Client: The target is an FHA domain-containing protein from a Vulcanimicrobiota bacterium, possibly just one domain of it.

Target sequence: MTFAASMRIGSLEVLTAMAVFASMGLRMRTPPRLPSGPVRVQLEVQHQSRSRELAGVLPFVIGRSADTDLLILDPEVSRRHAILEAENGAVFLTDLQSRNGTYLNGRRIRESIEVRPGDHVDVGTARILFQGSGPWT

Starting nanobody, numbered sequentially: EVQLVESGGGLVQAGESLRLSCAASGSTSRIYMWGWYRQPPGKQREGVAAIKRTGTTFYAESVKGRFAISKANAKNTVYLQMNSLRPEDTAVYYCKVTVFIDDYWGQGTQVTVSS

Structure prediction before any mutation:
């Protein structure tokens, strides 16, 4: 049996500590991290000199297509451009192979990266200020 | 501003089904998400089911497999189909919609499930 997961786990260092192995005598008896329900996020979207606050629920797709959670009518935005997702109690941003890239605090992202309150995400000519997250309710 | 009217509540026996409806009126073109919430007697209000404009659905663990949320876009109406009802499903059920950051709530409809 190969441990291809061990190599990939090692390459994703933030998550490698979760290697699923526990010794038999040291099985993890700590309470599991309880899966929370859907995660609600609060955003401020700035585009074309206009600003609007909005709420979303993860997974939250940003794009130019009408079937995305945040529709940005901007030629520089791909139809499905980026996604916000919940993982281990945190909010992560992933670029969906967009044409022009997704930027977190001015830096182009190349892999999933955590977003925290006060961060801004640039997609095309739009800026999305991440204000926070909480339970769906 | 959005106004919501719930209907379909009532008294049923355990194991039976009910369908709740929530009709939205007013400025409905920008609704992002529809949700059903419930408040059991003496308990806090809790989420039951939701559906996003994109069609993605969410359910509380206690109702998965028994309840189904759907929407009829042409009627600005969301439904909650409740099957295999149990006495613990007894609650006032509320419809909620989200427009941008704003949440709008219905007045609630009582569902009572007797054993």
């Amino acid at each position: 049996m190969t441990f291809a997961a061990s190599m990939r786990i090692g390459s994703l260092e933030v998550l490698t500590a979760m290697a699923v192995f526990a010794s038999m005598g040291l099985r993890m008896r700590t309470p599991p991290r309880l899966p929370s329900g859907p995660v609600r996020v609060q955003l401020e979207v700035q585009h074309q000199s206009r600003s609007r606050e909005l709420a979303g629920v993860l997974p939250f797709v940003i794009g130019r297509s009408a079937d995305t959670d945040l529709l940005i009518l901007d030629p520089e935005v791909s139809r499905r451009h980026a996604i916000l997702e919940a993982e281990n109690g945190a909010v992560f941003l992933t670029d969906l192979q967009s044409r022009n890239g997704t930027y977190l605090n001015g830096r182009r992202i190349r892999e999933s990266i955590e977003v925290r309150p006060g961060d801004h995400v640039d997609v095309g000519t739009a800026r999305i200020l991440f204000q926070g997250s909480g339970p769906w309710t | 501003e959005v106004q919501l009217v719930e209907s379909g509540g009532g008294l049923v026996q355990a194991g039976e089904s009910l369908r709740l409806s929530c009709a939205a009126s007013g400025s409905t073109s920008r609704i992002y998400m529809w949700g059903w919430y419930r408040q059991p007697p003496g308990k806090q209000r809790e989420g039951v089911a939701a559906i996003k404009r994109t069609g993605t659905t969410f359910y509380a663990e206690s109702v998965k497999g028994r309840f189904a949320i759907s929407k009829a876009n042409a009627k600005n109406t969301v439904y909650l189909q409740m099957n295999s009802l149990r006495p613990e499903d007894t609650a006032v059920y509320y419809c909620k919609v989200t427009v941008f950051i704003d949440d709008y709530w219905g007045q609630g409809t009582q569902v009572t499930v007797s054993s």

Consultant: All structures and changes in binding here are predictions, not measurements.

Client: What does the first trial, Y32→K + R53→K, do to the nanobody?

Consultant: It is predicted to diminish binding sharply, leaving no reliable pose. In the starting design, our parent, Y32 in CDR1 rests against the target's G56, F60 and D69 and hydrogen-bonds to D69 and the V57 backbone. R53 in CDR2 bonds to the target backbone at T68 and D69. Lysine has neither a ring nor arginine's branched donor group, so either swap could be responsible.

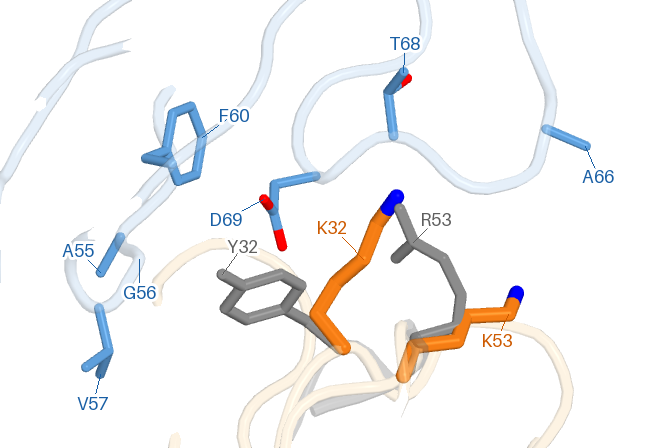
Y32→K + R53→K near target V57, F60, T68 and D69, with old side chains gray, new ones orange and target residues blue. Dashes in these pictures mark polar contacts in a single prediction; only those that persist from model to model count as bonds in the text.

Client: How about R53→T + F100→I?

Consultant: The pair is predicted to diminish binding greatly, and no dependable complex emerges. Threonine is probably too short for R53's hydrogen bonds. F100, in CDR3, lies against the target's R52 and L54 and pairs backbone to backbone with A55, an arrangement that branched isoleucine might disturb.

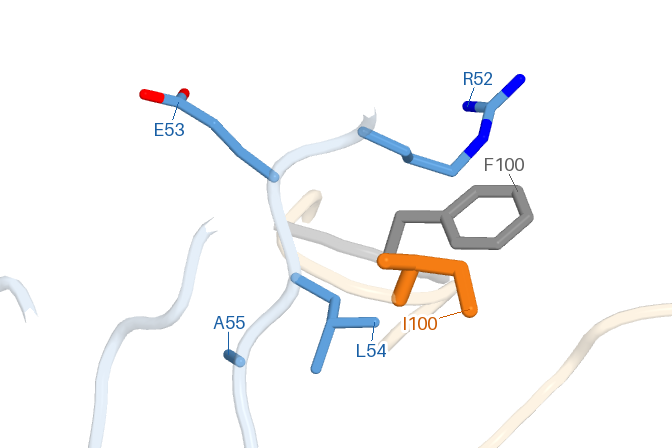
F100→I laid onto the parent's pose, beside target R52, L54 and A55.

Client: And A50→L + T54→R + F100→L + I101→Y?

Consultant: Together they are predicted to diminish binding severely. In the parent, A50 touches target W136, T54 meets target T68 and D69, and I101 sits on target Q42, L54 and A55. All three grow, so crowding is plausible, but without a trustworthy pose I cannot single out a swap.

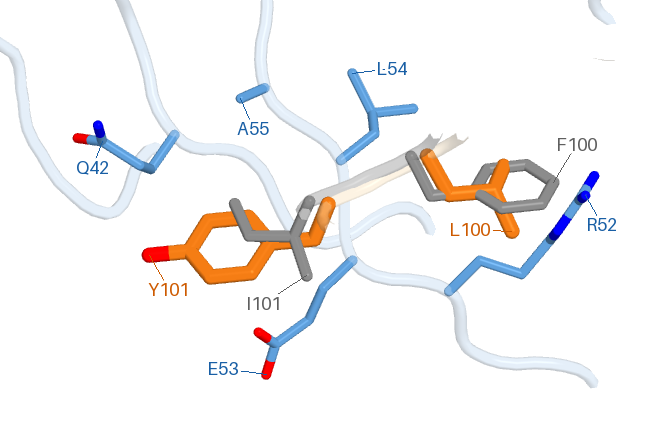
I101→Y + F100→L beside target Q42, R52, L54 and A55.

Client: What happens with Y32→F + F100→S?

Consultant: Again the swaps are predicted to diminish binding greatly, with the placement uncertain. Phenylalanine keeps Y32's ring but lacks its hydrogen-bonding hydroxyl, while serine gives up most of the surface that F100 lays on target R52 and L54.

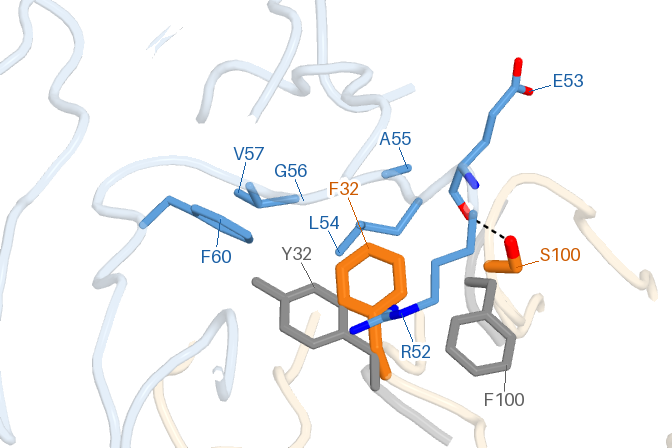
Y32→F + F100→S along target R52 to V57 and F60.

Client: Next is M33→L + T54→I.

Consultant: This is predicted to boost binding, and it becomes the parent. L33 touches target V57 as methionine did. I54 lies against target D67 and T68, where threonine met T68 and D69. The binder's K52 also gains contact with V57, and its R53 bonds to the target's A66 backbone. CDR2 may fit this loop more snugly, though neither swap can take the credit alone.

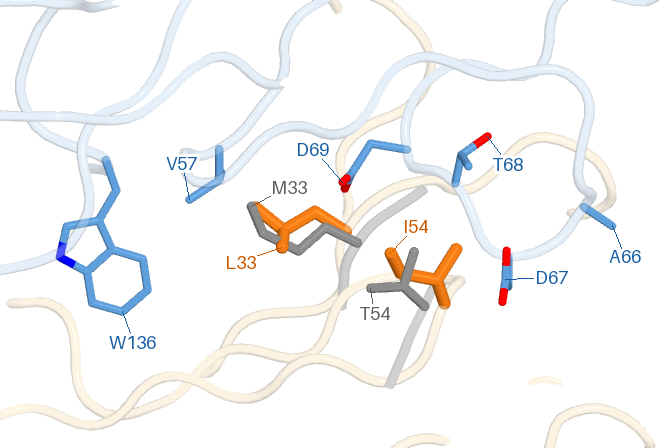
T54→I + M33→L near target V57, D67, T68 and D69.

Client: What about Y32→I + L33→D + T98→I + I101→T?

Consultant: The set is predicted to diminish binding drastically, with no credible docking. Y32's ring and hydroxyl go, a charge replaces the leucine beside hydrophobic target V57, and threonine offers less to target Q42, E53 and L54 than I101 does. T98 only grazes target R40 and A55, so its part is unclear.

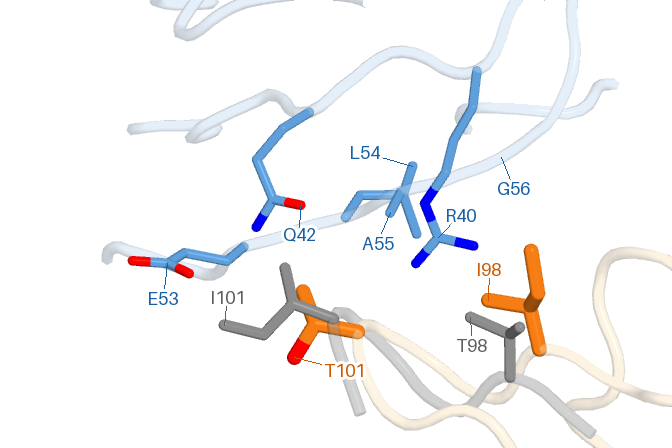
I101→T + T98→I near target R40, Q42, L54 and A55.

Client: How does I54→F + D103→S fare?

Consultant: It is predicted to diminish binding by a wide margin, and the pose is unresolved. Serine cannot keep the salt bridge from D103 in CDR3 to target R40. A rigid ring may also fit poorly where I54 meets target D67 and T68.

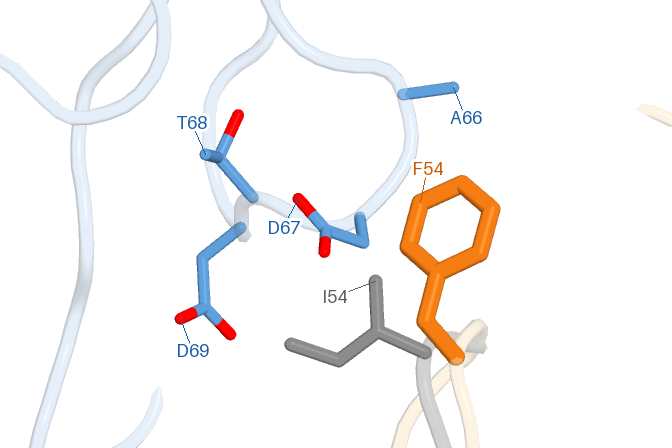
I54→F laid onto the parent's pose, beside target D67, T68 and D69.

Client: And F58→L + F100→N?

Consultant: These are predicted to diminish binding, though the complex still forms in the model. L58 in CDR2 keeps phenylalanine's contacts with target P38 and V57. N100 retains the backbone pairing with target A55 but no longer rests on R52 and L54, and the binder's Y32 loses its bond to the V57 backbone. Those losses may explain the decline. The parent stays.

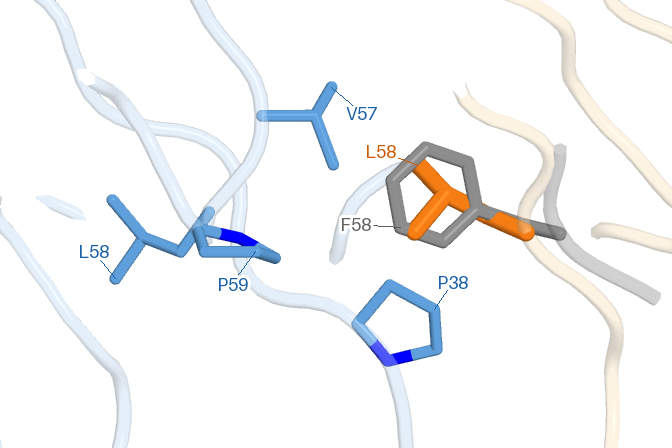
F58→L beside target P38, V57 and P59.

Client: What comes of Y32→V + K52→V?

Consultant: They are predicted to diminish binding heavily, leaving no convincing pose. The binder's K52 bonds to the target backbone at V57 and P59 and forms a salt bridge with D69. Y32 also engages V57 and D69, and small, nonpolar valines can reproduce none of that side-chain bonding.

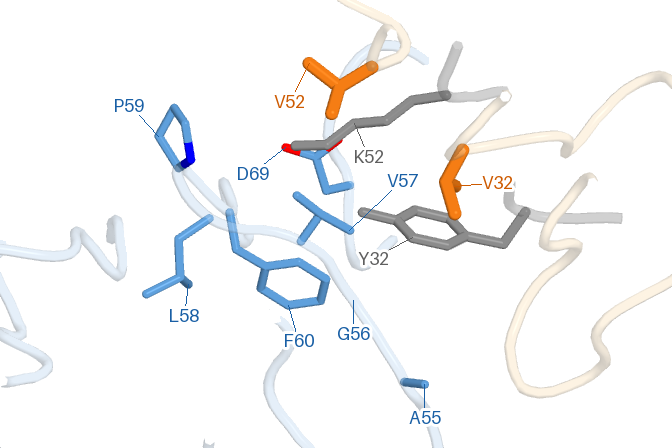
K52→V + Y32→V near target V57, P59, F60 and D69.

Client: Suppose the trial is I54→R + D103→N.

Consultant: That is predicted to diminish binding greatly, with no settled placement. Arginine might seem suited to the target's acidic D67 and D69, but nothing shows it pairing with them. Meanwhile, asparagine keeps D103's shape without the charge that attracts target R40.

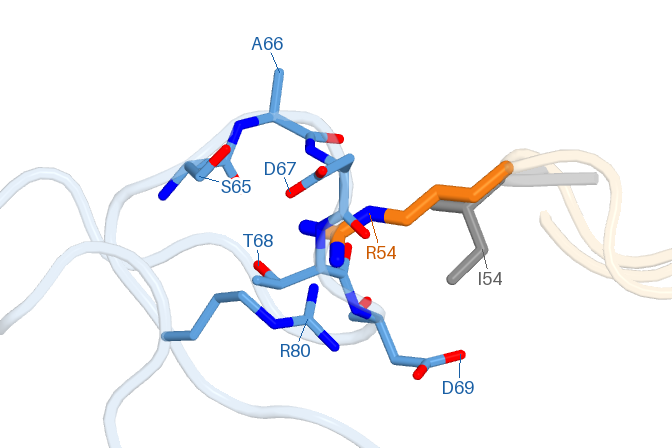
I54→R laid onto the parent's pose, near target D67, T68 and D69.

Client: How about F100→A + I101→F?

Consultant: Shifting the ring along CDR3 is predicted to diminish binding sharply, and the pose is unreliable. Alanine offers target R52 neither a broad surface nor an opposite charge, and phenylalanine may be too bulky for I101's place on target Q42, E53 and L54.

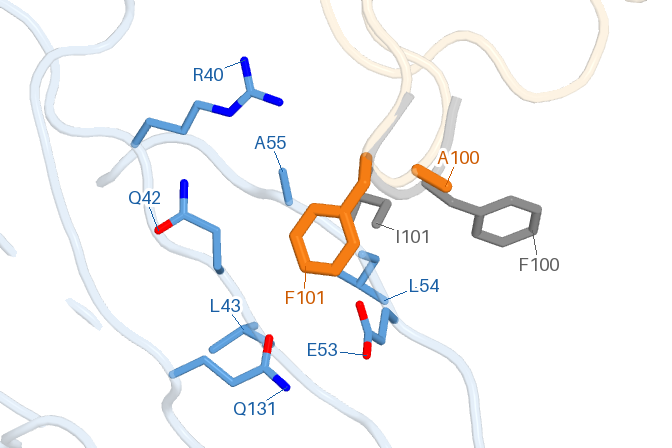
I101→F + F100→A near target Q42, E53, L54 and A55.

Client: And I54→R + I101→L?

Consultant: This too is predicted to diminish binding greatly, without a believable complex. Leucine changes only the branching of I101, which might matter against the target strand. Arginine again replaces I54's contact with target D67 and T68, making it a suspect, although it never appears alone.

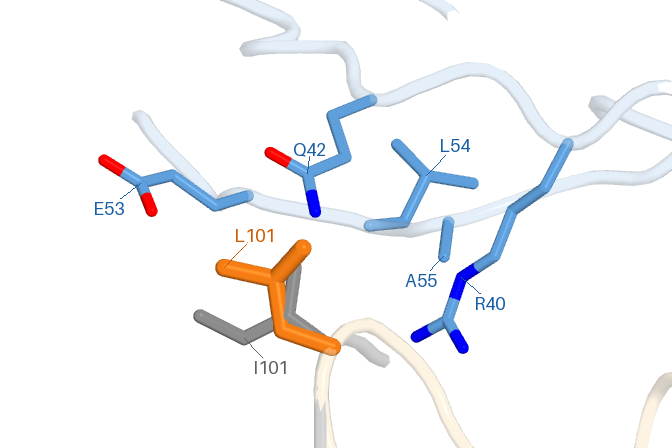
I101→L beside target Q42, E53 and L54.

Client: What does L33→M + K52→M do?

Consultant: It is predicted to diminish binding steeply, with no firm pose. The starting design docks with M33 against target V57, so K52→M is the likelier cause. Methionine has roughly lysine's length but lacks the charged tip that holds target D69 and the V57 and P59 backbone.

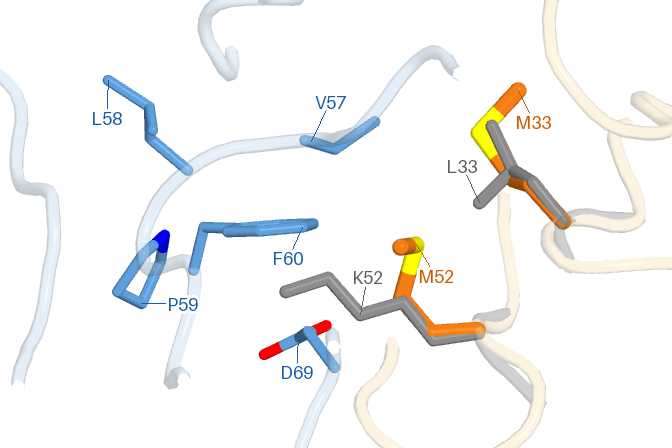
K52→M + L33→M laid onto the parent's pose, near target V57, P59 and D69.

Client: Then A50→L + F100→D?

Consultant: The two are predicted to boost binding, giving a new parent. L50 keeps the contact with target W136 and also reaches V57. D100 preserves the backbone pairing with target A55 and trades the ring's packing for a salt bridge with R52, which neutral asparagine could not make. The binder's F58 gains contact with target P59, while its R30 now sits near the like-charged R52. Both swaps plausibly help, and L50's earlier setback may have come from its companions.

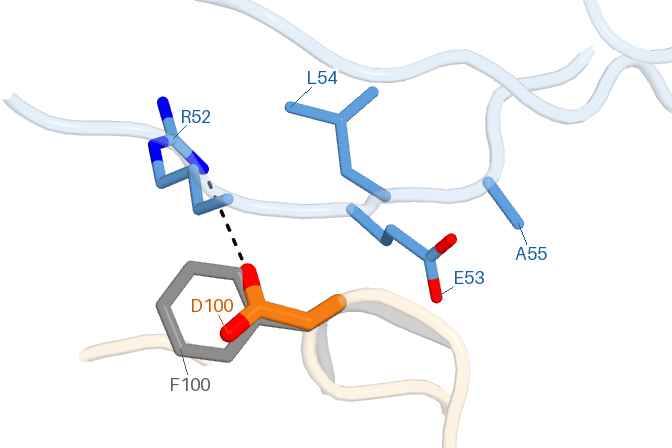
F100→D beside target R52, L54 and A55.

Client: What about L33→M + L50→Y + D100→K + D103→E?

Consultant: The combination is predicted to diminish binding severely, and no reliable docking remains. Lysine puts a positive charge where D100 pairs with target R52. Tyrosine may crowd target V57 and W136, and glutamate's extra length could misalign the bridge to R40. Their shares cannot be separated.

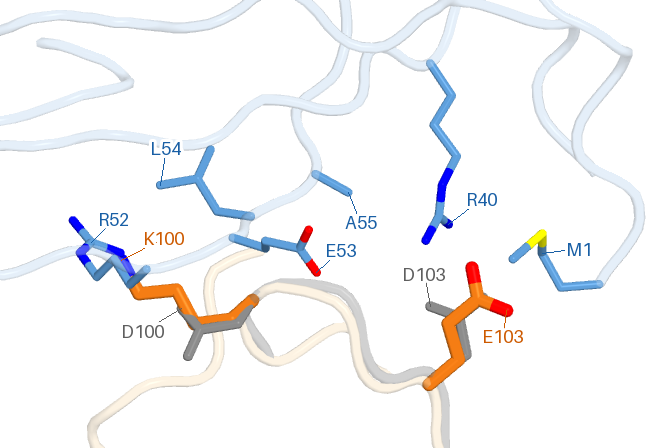
D100→K + D103→E laid onto the parent's pose, near target R40 and R52.

Client: And R30→S + Y32→R + L33→M + T57→I?

Consultant: These are predicted to boost binding, and all are carried forward. S30 has no lasting target contact, but it removes a positive charge near target R52. R32 gives up tyrosine's contacts for packing on target L54 and bonds to the A55 and D69 backbone, though it too lies near R52. M33 spreads from target V57 onto A55 and G56. The binder's position 57 makes no stable contact before or after, so contacts cannot explain its role.

Elsewhere, the binder's I101 gains a backbone bond to target R40, while its Y37 stops packing on W136 and its R53 loses the bond to D69. No single swap is isolated.

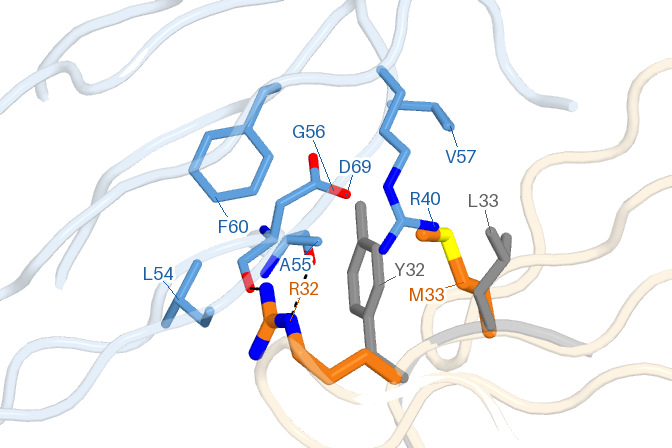
Y32→R + L33→M near target L54, A55, G56, V57 and D69.

Client: Which design is best overall?

Consultant: That last one. Its modelled interface is confident, and its swaps together are predicted to boost binding greatly over the start.

Final nanobody: EVQLVESGGGLVQAGESLRLSCAASGSTSSIRMWGWYRQPPGKQREGVALIKRIGTIFYAESVKGRFAISKANAKNTVYLQMNSLRPEDTAVYYCKVTVDIDDYWGQGTQVTVSS

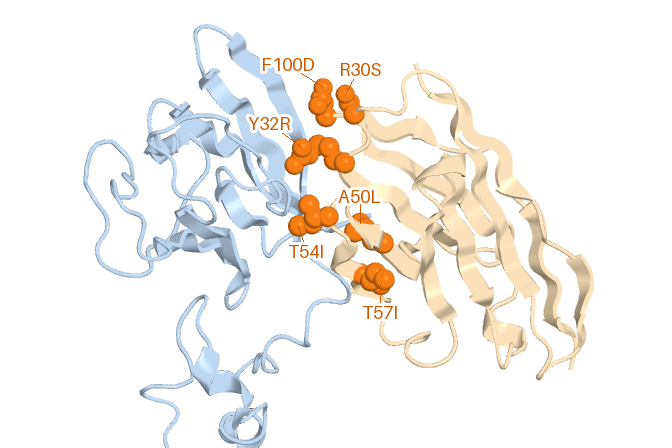
The final complex, with the target pale blue, the binder pale orange and side chains that differ from the start as orange spheres.

Client: So what does this target want from a binder?

Consultant: The predictions favor matched charges around a hydrophobic patch. Aspartates at binder positions 100 and 103 pair with target R52 and R40, with I101 against the strands and the backbone at 100 bonded to A55. The binder's K52 anchors target D69 and the V57 and P59 backbone, while its R53 and I54 hold the loop from A66 to D69. Binder M33, L50 and F58 surround target V57, and L50 and framework Y37 meet the target's tail at W136 and T137. Position 32 appears to suit a large hydrogen-bond donor, arginine or tyrosine, though lysine fares poorly in its one combination.

The predictions argue against removing the charge at binder 52 or 103, shortening 53, putting a positive charge at 100 or a negative one at 33, and placing arginine at 54 or rings at 50, 54 or 101. Since every trial combines swaps, each of these preferences remains an inference.